# Editing a minibinder against DnaC

The target is DNA replication protein DnaC from Calderihabitans maritimus.

Target sequence: MVLERRMTAAGIPQEFWDADLERIDPSIEAFIVDKENNRDIPVDLRVFGREYVSKIKELRSRGGGVFVQGKVDCGKTYFACAILKEALGDGWSGAFYTVEQYLDALKTAYEDEQTKIRLRQQREKAQIWVMDDLGAEYLGSDDKWALARLDDFFRWADSQRRLVIVTTNILSKEVLTERYHQRIVSIFKKYINTFINHPTGFRAKQGQTTLNLFLKDANKYP

Starting binder sequence: MSREEREQREFERKKGYYVGILREARRRGLLSDLMERIYYRLEDAENAETLDNYVALGKKVLRREL

Backbone model:
């Protein structure tokens, strides 16, 4: 009842109201970037999520967040919503948007005073944000306006030390940089960089001569 | 040529070799989602330590998949 009201106010889609860190599919393989040692390390998403939530008070002193990469349907949104839901249950204020929904809300706010007031209050109060599905938004003829609004959001969140969970199916830094301002991409470098790999049944073509070359030492081709 | 210049040249050669293999494999649709991530981490690598770590991970993943 209180939690459902908080999830409604934060904007968590009802399909994710039952999101639970303990229910994350154990077959999901996940990694975080160990920036100190320049490598990916395997992690249990359940443990990582619980540790992240337990440290929100500490993490707020620096800002930042989690940048979650993975292909469509790999569990990124579920993971982000599970974190947000648990944070709401612990008494933190939060907000959930897909990037497209956020941009739509900003457009609506030009004409609707209640939407404008709600967005202002969220910026003042929400301590943790989910910005879901970065890269899926339609930009069209509004692309300069949309990019400026996203630049404003991520720079505001960075300067105000708000915690942001971003999900995306964009794996390429080059694609991110081509689509978004370099400054936004640089802010994501401050985040805990995560990759989620859900098994999909791919394995049919393992044995190709091209991939076997990767297993050889570079110096072994005279 | 200085020690630093030799090391940079070797890094560029090694990076070009491994990235090239995975770029062609990706073009042909042969990469798993995890190998595609490793491809992008290799492509973004700016130093030998990063490159070596992701080459090693890539070999480990491929041995599992092949």
């Amino acid at each position: 009842m209180v939690l459902e009201r908080r999830m409604t106010a934060a904007g968590i889609p009802q399909e994710f109201w039952d999101a639970d860190l303990e229910r994350i599919d154990p077959s999901i393989e996940a990694f975080i970037v160990d920036k100190e040692n320049n490598r990916d390390i395997p992690v249990d998403l359940r443990v990582f999520g619980r540790e992240y939530v337990s440290k929100i008070k500490e993490l707020r002193s620096r800002g930042g967040g989690v940048f979650v990469q993975g292909k469509v349907d790999c569990g990124k949104t579920y993971f982000a919503c599970a974190i947000l839901k648990e944070a709401l249950g612990d008494g933190w204020s939060g907000a959930f948007y897909t990037v497209e929904q956020y941009l739509d809300a900003l457009k609506t706010a030009y004409e609707d005073e209640q939407t404008k007031i709600r967005l202002r209050q969220q910026r003042e109060k929400a301590q943790i944000w989910v910005m879901d599905d970065l890269g899926a938004e339609y930009l069209g003829s509004d692309d300069k306006w949309a990019l400026a609004r996203l630049d404003d959001f991520f720079r505001w969140a960075d300067s105000q030390r708000r915690l942001v969970i971003v999900t995306t199916n964009i794996l390429s830094k080059e694609v991110l940089t081509e689509r978004y301002h370099q400054r936004i991409v640089s802010i994501f470098k401050k985040y805990i960089n995560t990759f989620i790999n859900h098994p999909t049944g791919f394995r049919a073509k393992q044995g190709q001569t091209t991939l076997n070359l990767f297993l050889k030492d570079a110096n072994k081709y005279p | 040529m200085s020690r630093e210049e030799r090391e940079q040249r070797e890094f560029e050669r090694k990076k070009g070799y491994y990235v090239g293999i995975l770029r062609e494999a990706r073009r042909r649709g042969l990469l798993s989602d995890l190998m595609e991530r490793i491809y992008y981490r290799l492509e973004d690598a700016e130093n030998a330590e990063t490159l070596d770590n992701y080459v090693a991970l890539g070999k480990k993943v491929l041995r599992r998949e092949l």

All structures and binding outcomes here are computed predictions, not assay measurements.

## Arg37 to Gln and Asp44 to Gly

Given Arg37 to Gln and Asp44 to Gly, the variant is expected to bind far less well than the starting design, our initial reference. It has no reliable placement on the target. In the reference's second helix, Arg37 forms a salt bridge with target Asp40, hydrogen-bonds to Gln69 and rests against Phe195, while binder Asp44 touches target Lys173. Lost charges or a helix loosened by glycine could be responsible.

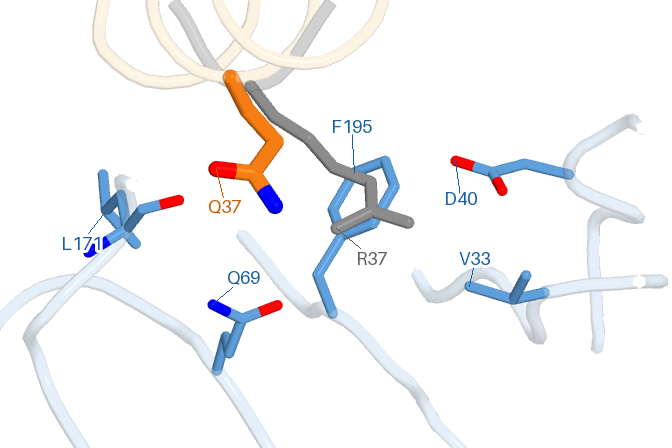
Arg37 to Gln, with the old side chain gray, the new one orange, and target residues including Asp40, Gln69 and Phe195 blue. Each close-up shows one of several predicted models, with close polar atoms joined by dashes; the text counts only contacts that most of the models share.

## Leu30 to Phe and Leu34 to Val

Entry for Leu30 to Phe and Leu34 to Val: relative to the reference, predicted binding deteriorates sharply. The binder's position becomes uncertain. Its loop residue Leu30 originally meets target Lys205, and Leu34 in helix 2 covers target Phe31 and Phe195. Phenylalanine may crowd the loop, or valine may be too short to reach the rings.

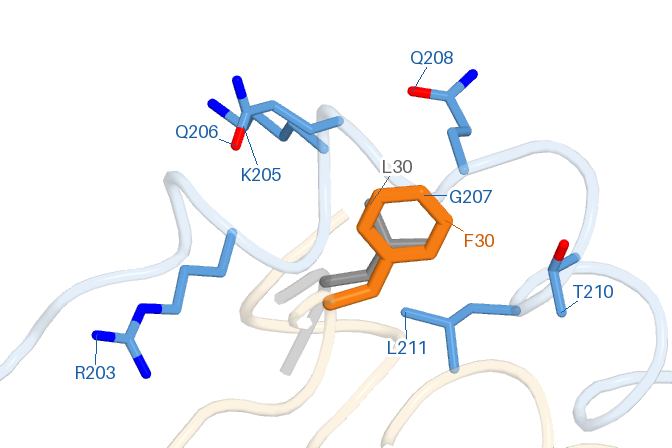
Leu30 to Phe near target Lys205, Gln206 and Leu211.

## Lys59 to Arg

Predicted interface for Lys59 to Arg: likely about equal to that of the reference. Like lysine, arginine in helix 3 lies against target Phe214 and Leu215, and it adds hydrogen bonds to their backbone and that of Lys216. These bring no evident advantage, so Lys59 stays.

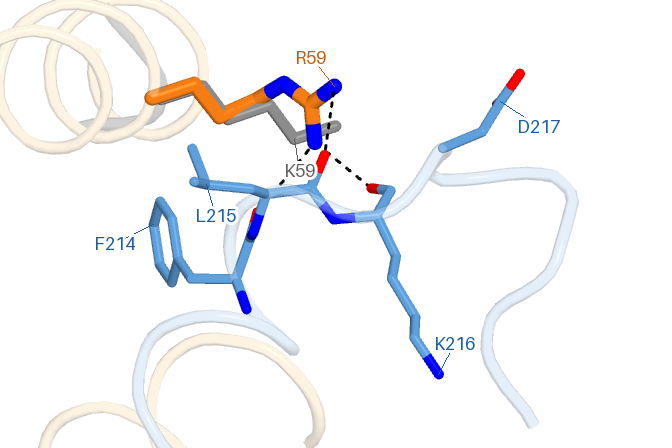
Lys59 to Arg beside target Phe214, Leu215 and Lys216.

## Glu49 to Asn

Given Glu49 to Asn, the variant is expected to roughly equal the reference in binding. Glu49 in helix 3 only grazes target Asn37 and Asn38, whereas asparagine hydrogen-bonds to the backbone of target Asn37. Binder Leu30 gains contact with target Gln206, but binder Asn53 no longer rests against target Asn38. The changes may offset each other, and the edit is dropped.

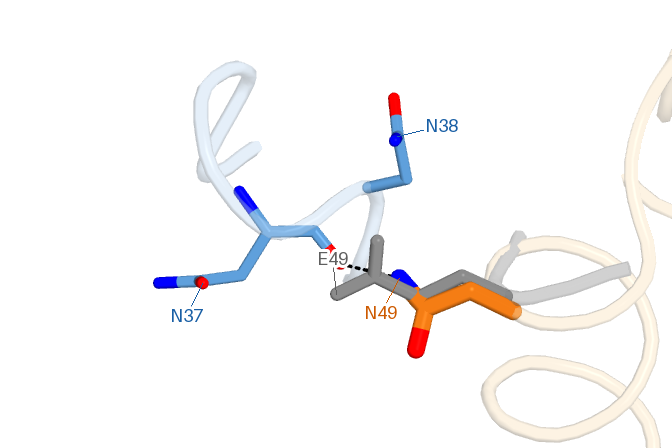
Glu49 to Asn beside target Asn37 and Asn38.

## Arg37 to Gly and Arg64 to Pro

Entry for Arg37 to Gly and Arg64 to Pro: modelled binding deteriorates greatly relative to the reference. No dependable complex emerges. The edits remove salt bridges to target Asp40 and Glu29, respectively, and put poor helix formers into helices 2 and 3. Either effect could explain the loss.

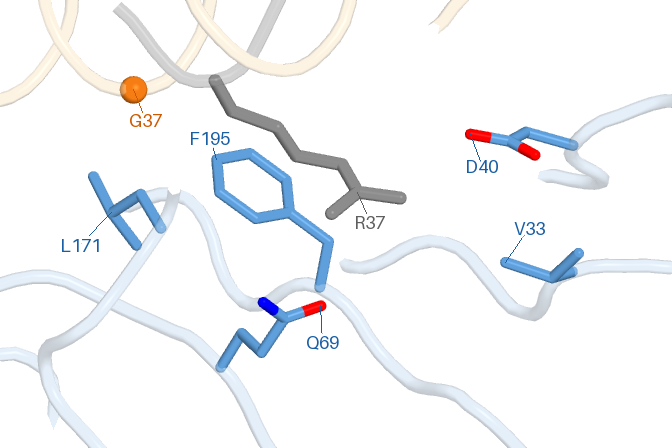
Arg37 to Gly near target Asp40, Gln69 and Phe195.

## Tyr18 to Lys and Leu57 to Phe

Predicted interface for Tyr18 to Lys with Leu57 to Phe: likely far better than that of the reference. In helix 1, Tyr18 leans on target Phe214 and Ala218. Lysine keeps the Phe214 contact and hydrogen-bonds to the backbone of target Phe214 and Lys216, where a positive charge may suit the end of a helix. In helix 3, Leu57 scarcely reaches target Asp40, while the larger phenylalanine settles against target Phe31 and Asp40.

Binder Arg37 also gains a hydrogen bond to target Asn193 and binder Lys59 a salt bridge to target Asp217, though binder Asn53 loses its packing with target Asn38. Neither edit can be credited alone. Both carry forward in the new reference.

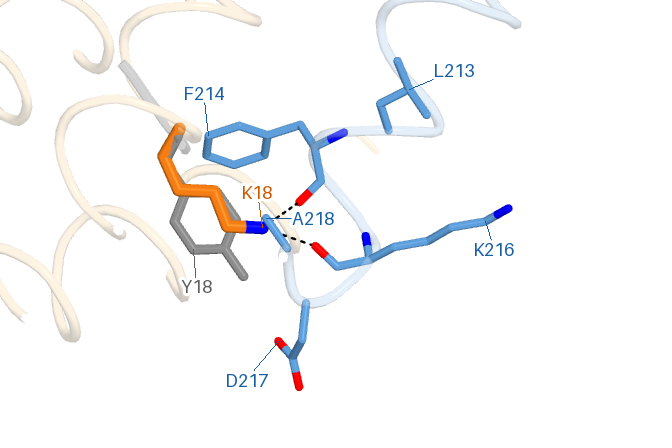
Tyr18 to Lys beside target Phe214, Lys216 and Ala218.

## Ser32 to Asn

Given Ser32 to Asn, the variant is expected to fall short of the reference in binding. Either side chain at this loop position touches target Phe202, so the local contact does not explain the decline. Elsewhere, binder Ala25 leaves target Leu211 and binder Lys59 loses its salt bridge, suggesting an indirect disturbance. Ser32 stays.

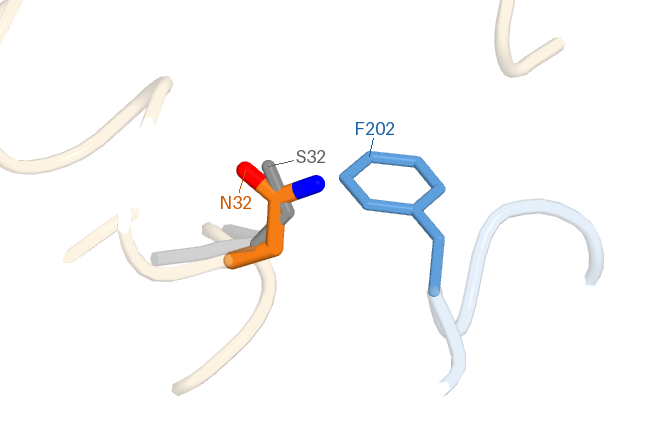
Ser32 to Asn beside target Phe202.

## Arg37 to Tyr

Entry for Arg37 to Tyr: relative to the reference, predicted binding improves. Tyrosine gives up the salt bridge to target Asp40 and the hydrogen bonds to Gln69 and Asn193. Instead it hydrogen-bonds to Asp40 and lies against both Asp40 and Phe195. A rigid ring with a polar tip plausibly suits this partly aromatic, partly acidic patch of target strands.

Binder Glu49 replaces Thr50 against target Asn38, and binder Tyr54 loses its bond to the backbone of target Asp40. Tyr37 joins Lys18 and Phe57 in the reference.

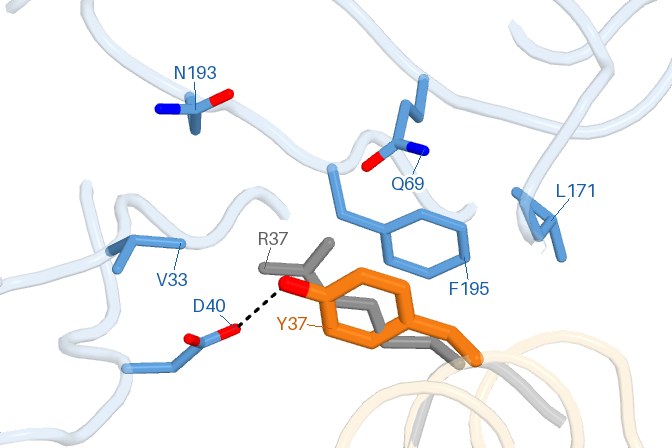
Arg37 to Tyr among target Asp40, Gln69, Asn193 and Phe195.

## Leu22 to Ile and Tyr37 to Arg

Predicted interface for Leu22 to Ile with Tyr37 to Arg: likely far worse than that of the reference. The binder cannot be placed with confidence. Arg37 undoes the tyrosine gain, but the previous reference docks with arginine there, which implicates Ile22 too. Its branch near the backbone may disturb the fit that Leu22, in helix 1, has with target Phe214.

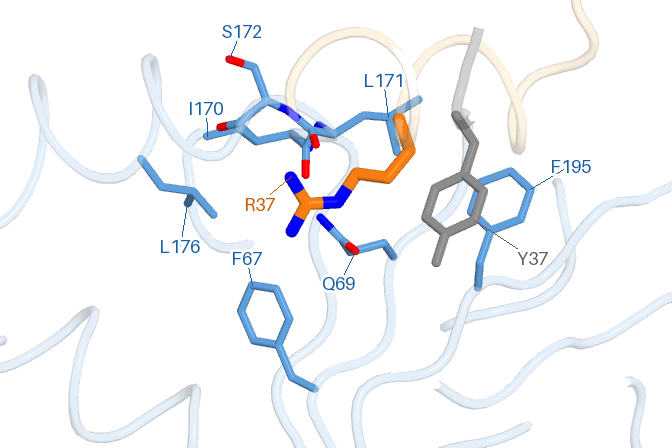
Tyr37 to Arg, with the variant laid onto the earlier design's pose, near target Gln69, Leu171 and Phe195.

## Lys18 to Val

Given Lys18 to Val, the variant is expected to fall far short of the reference in binding. No trustworthy docking results. Valine lacks both the reach of lysine and the amine that bonds to the backbone of target Phe214 and Lys216. Since the starting design docks with Tyr18 and without those bonds, length probably matters as well.

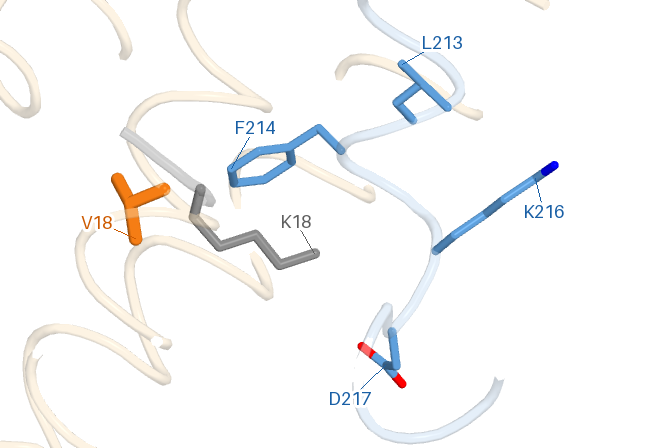
Lys18 to Val, with the variant laid onto the earlier design's pose, near target Phe214 and Lys216.

## Asn53 to Leu and Leu62 to Asp

Entry for Asn53 to Leu and Leu62 to Asp: computed binding deteriorates steeply relative to the reference. In helix 3, Leu53 cannot supply asparagine's hydrogen bonds to the backbone of target Asn37 and Asn38. Binder Leu62 covers target Leu211, Phe214 and Leu215, but aspartate retains only Leu211, probably because a short, charged group suits this greasy surface poorly. The binder shifts, and its Lys18 and Ile21 no longer rest against target Phe214. Either edit could contribute.

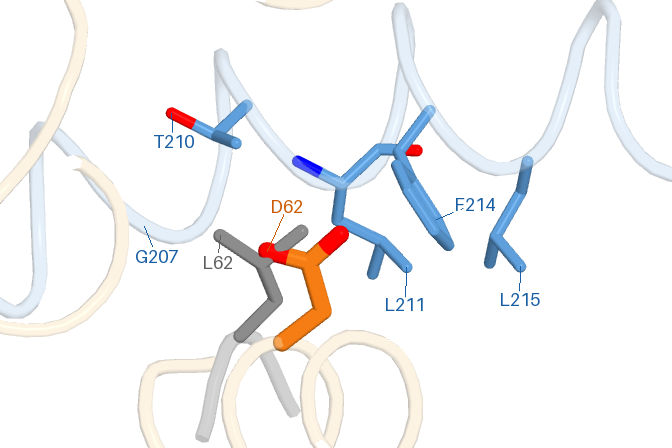
Leu62 to Asp near target Leu211, Phe214 and Leu215.

## Thr50 to Asn

Predicted interface for Thr50 to Asn: likely far worse than that of the reference. Thr50 in helix 3 just brushes target Asn38, while asparagine sits against it and bonds to its backbone. Binder Tyr17 also gains a hydrogen bond to target Asp217. However, binder Lys18 loses its bond to the backbone of target Phe214, binder Leu42 leaves Phe214, and binder Arg28 loses its bond to target Thr210. These distant losses seem to outweigh the gains, though their cause is unclear.

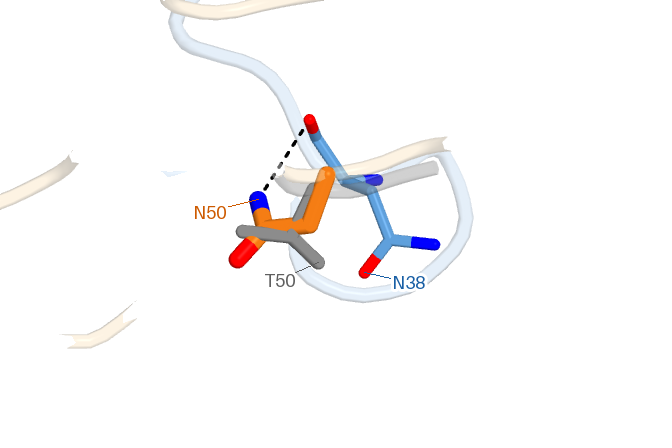
Thr50 to Asn beside target Asn38.

## Ile21 to Lys

Given Ile21 to Lys, the variant is expected to bind less well than the reference. Ile21 in helix 1 nestles among target Thr210, Leu213 and Phe214, whereas lysine meets Leu213 and Asp217. Binder Lys18 releases target Phe214, and binder Arg28 releases target Thr210. A charged side chain appears to fill this largely hydrophobic site poorly.

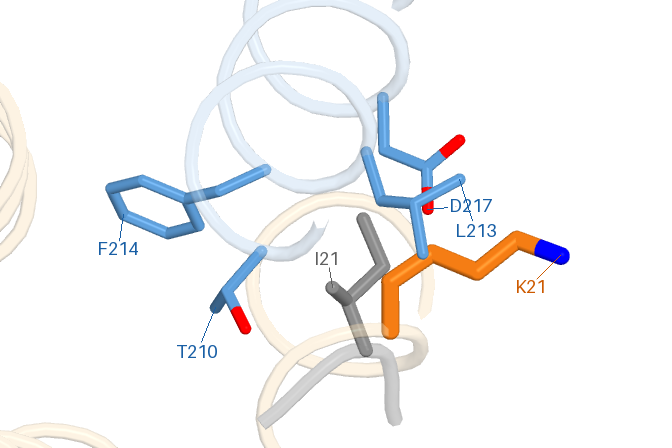
Ile21 to Lys among target Thr210, Leu213, Phe214 and Asp217.

## Ile21 to Thr and Arg64 to Tyr

Entry for Ile21 to Thr and Arg64 to Tyr: relative to the reference, predicted binding deteriorates severely. The bound arrangement is uncertain. Threonine offers less hydrophobic surface to target Leu213 and Phe214, and tyrosine cannot replace the salt bridge to target Glu29. The two possible costs cannot be separated.

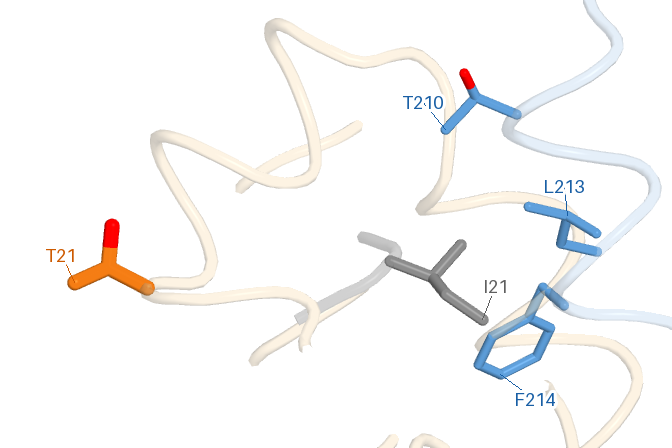
Ile21 to Thr, with the variant laid onto the earlier design's pose, near target Thr210, Leu213 and Phe214.

## Leu22 to Glu

Predicted interface for Leu22 to Glu: likely far worse than that of the reference. Leucine touches target Phe214, but glutamate finds no lasting partner. Binder Lys18 also loses Phe214, and binder Ile21 loses target Leu213. A carboxylate is probably unwelcome beside the ring, and a new hydrogen bond from binder Thr50 to target Asn38 does not compensate.

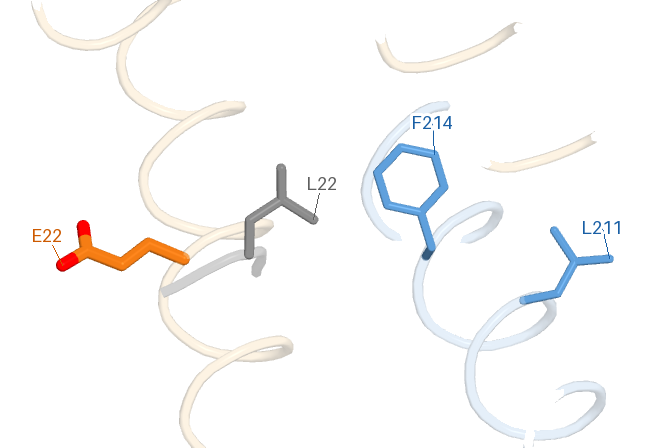
Leu22 to Glu near target Leu211 and Phe214.

## Glu46 to Met

Given Glu46 to Met, the variant is expected to fall far below the reference in binding. Glu46, in a binder loop, has only a glancing contact with target Lys173, and methionine makes no consistent contact. Yet the binder moves, separating its Lys18 from target Phe214 and its Arg28 from target Thr210. The local contacts do not explain so large an effect.

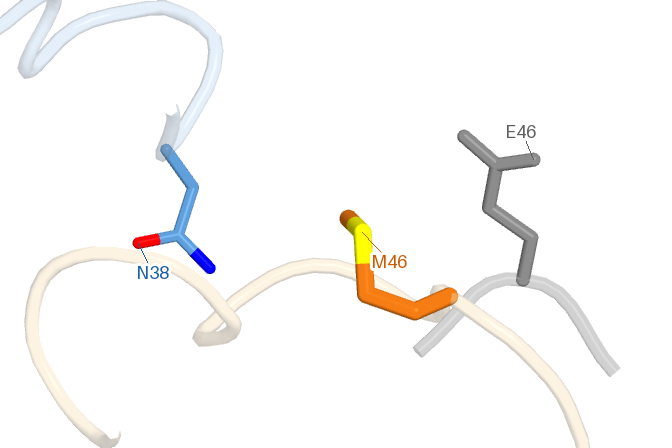
Glu46 to Met, with the old binder laid onto the new pose, near target Asn38.

## Ile21 to Leu and Leu22 to Ile

Entry for Ile21 to Leu and Leu22 to Ile: modelled binding deteriorates relative to the reference. Both original residues lie against target Phe214, but Leu21 only skims it and Ile22 has no stable target contact. Binder Lys18 and Arg28 again lose target Phe214 and Thr210. Since the swap preserves size and hydrophobic character, shape is the likely cause.

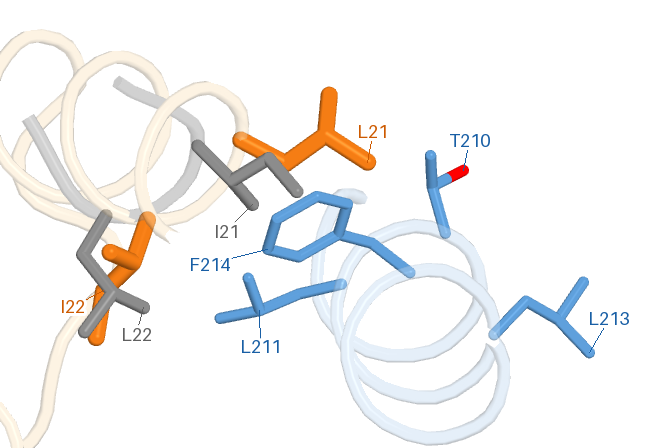
Ile21 to Leu and Leu22 to Ile near target Thr210, Leu213 and Phe214.

## Arg41 to Lys and Val55 to Arg

Predicted interface for Arg41 to Lys with Val55 to Arg: likely far worse than that of the reference. No convincing placement emerges. Arg41 in helix 2 hardly reaches target Val33, while Val55 in helix 3 sits against target Phe214. A bulky charge beside that ring is a plausible cause, though neither edit is tested alone.

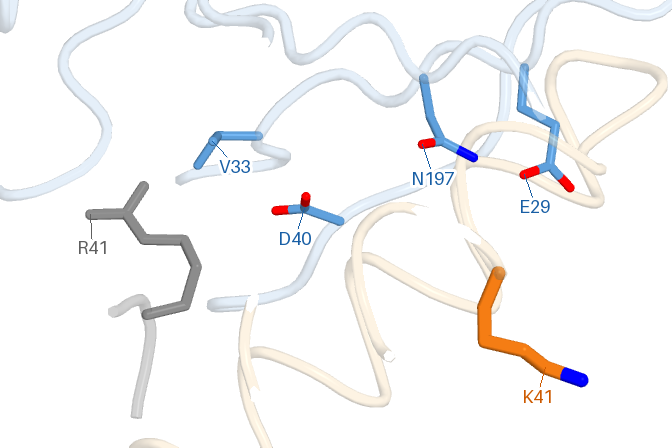
Arg41 to Lys, with the variant laid onto the earlier design's pose, near target Glu29, Val33 and Asp40.

## Final design and what the target wants

The best design carries Tyr18 to Lys, Arg37 to Tyr and Leu57 to Phe, and is predicted to bind far better than the start, with a confidently modelled interface.

Final sequence: MSREEREQREFERKKGYKVGILREARRRGLLSDLMEYIYYRLEDAENAETLDNYVAFGKKVLRREL

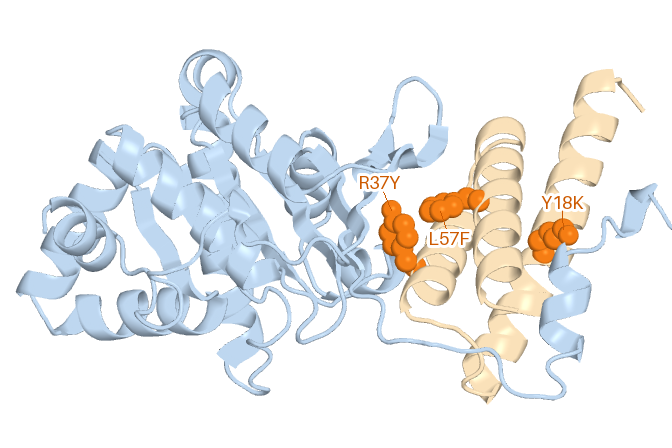
The final complex, with the target pale blue, the binder pale orange and side chains that differ from the start as orange spheres.

The predictions favor a close hydrophobic fit around target Phe214 and its neighboring leucines, supplied by binder Ile21, Leu22, Leu42, Val55 and Leu62. Long, positive side chains suit the rim: binder Lys18 bonds to the target backbone, binder Arg28 to target Thr210, and binder Lys59 pairs with target Asp217.

On the target's strands, the predictions favor binder Leu34, Tyr37 and Phe57 over target Phe31 and Phe195, with binder Tyr37 and Tyr54 hydrogen-bonding to target Asp40. The evidence for Phe57 comes only in combination with Lys18.

They disfavor charges within the hydrophobic cluster, swapped branching at binder positions 21 and 22, and a short side chain at 18. They also favor keeping binder Ser32, Glu46 and Thr50, where modest edits cost distant contacts. An added peripheral hydrogen bond is not predicted to make up for a loosened hold on target Phe214.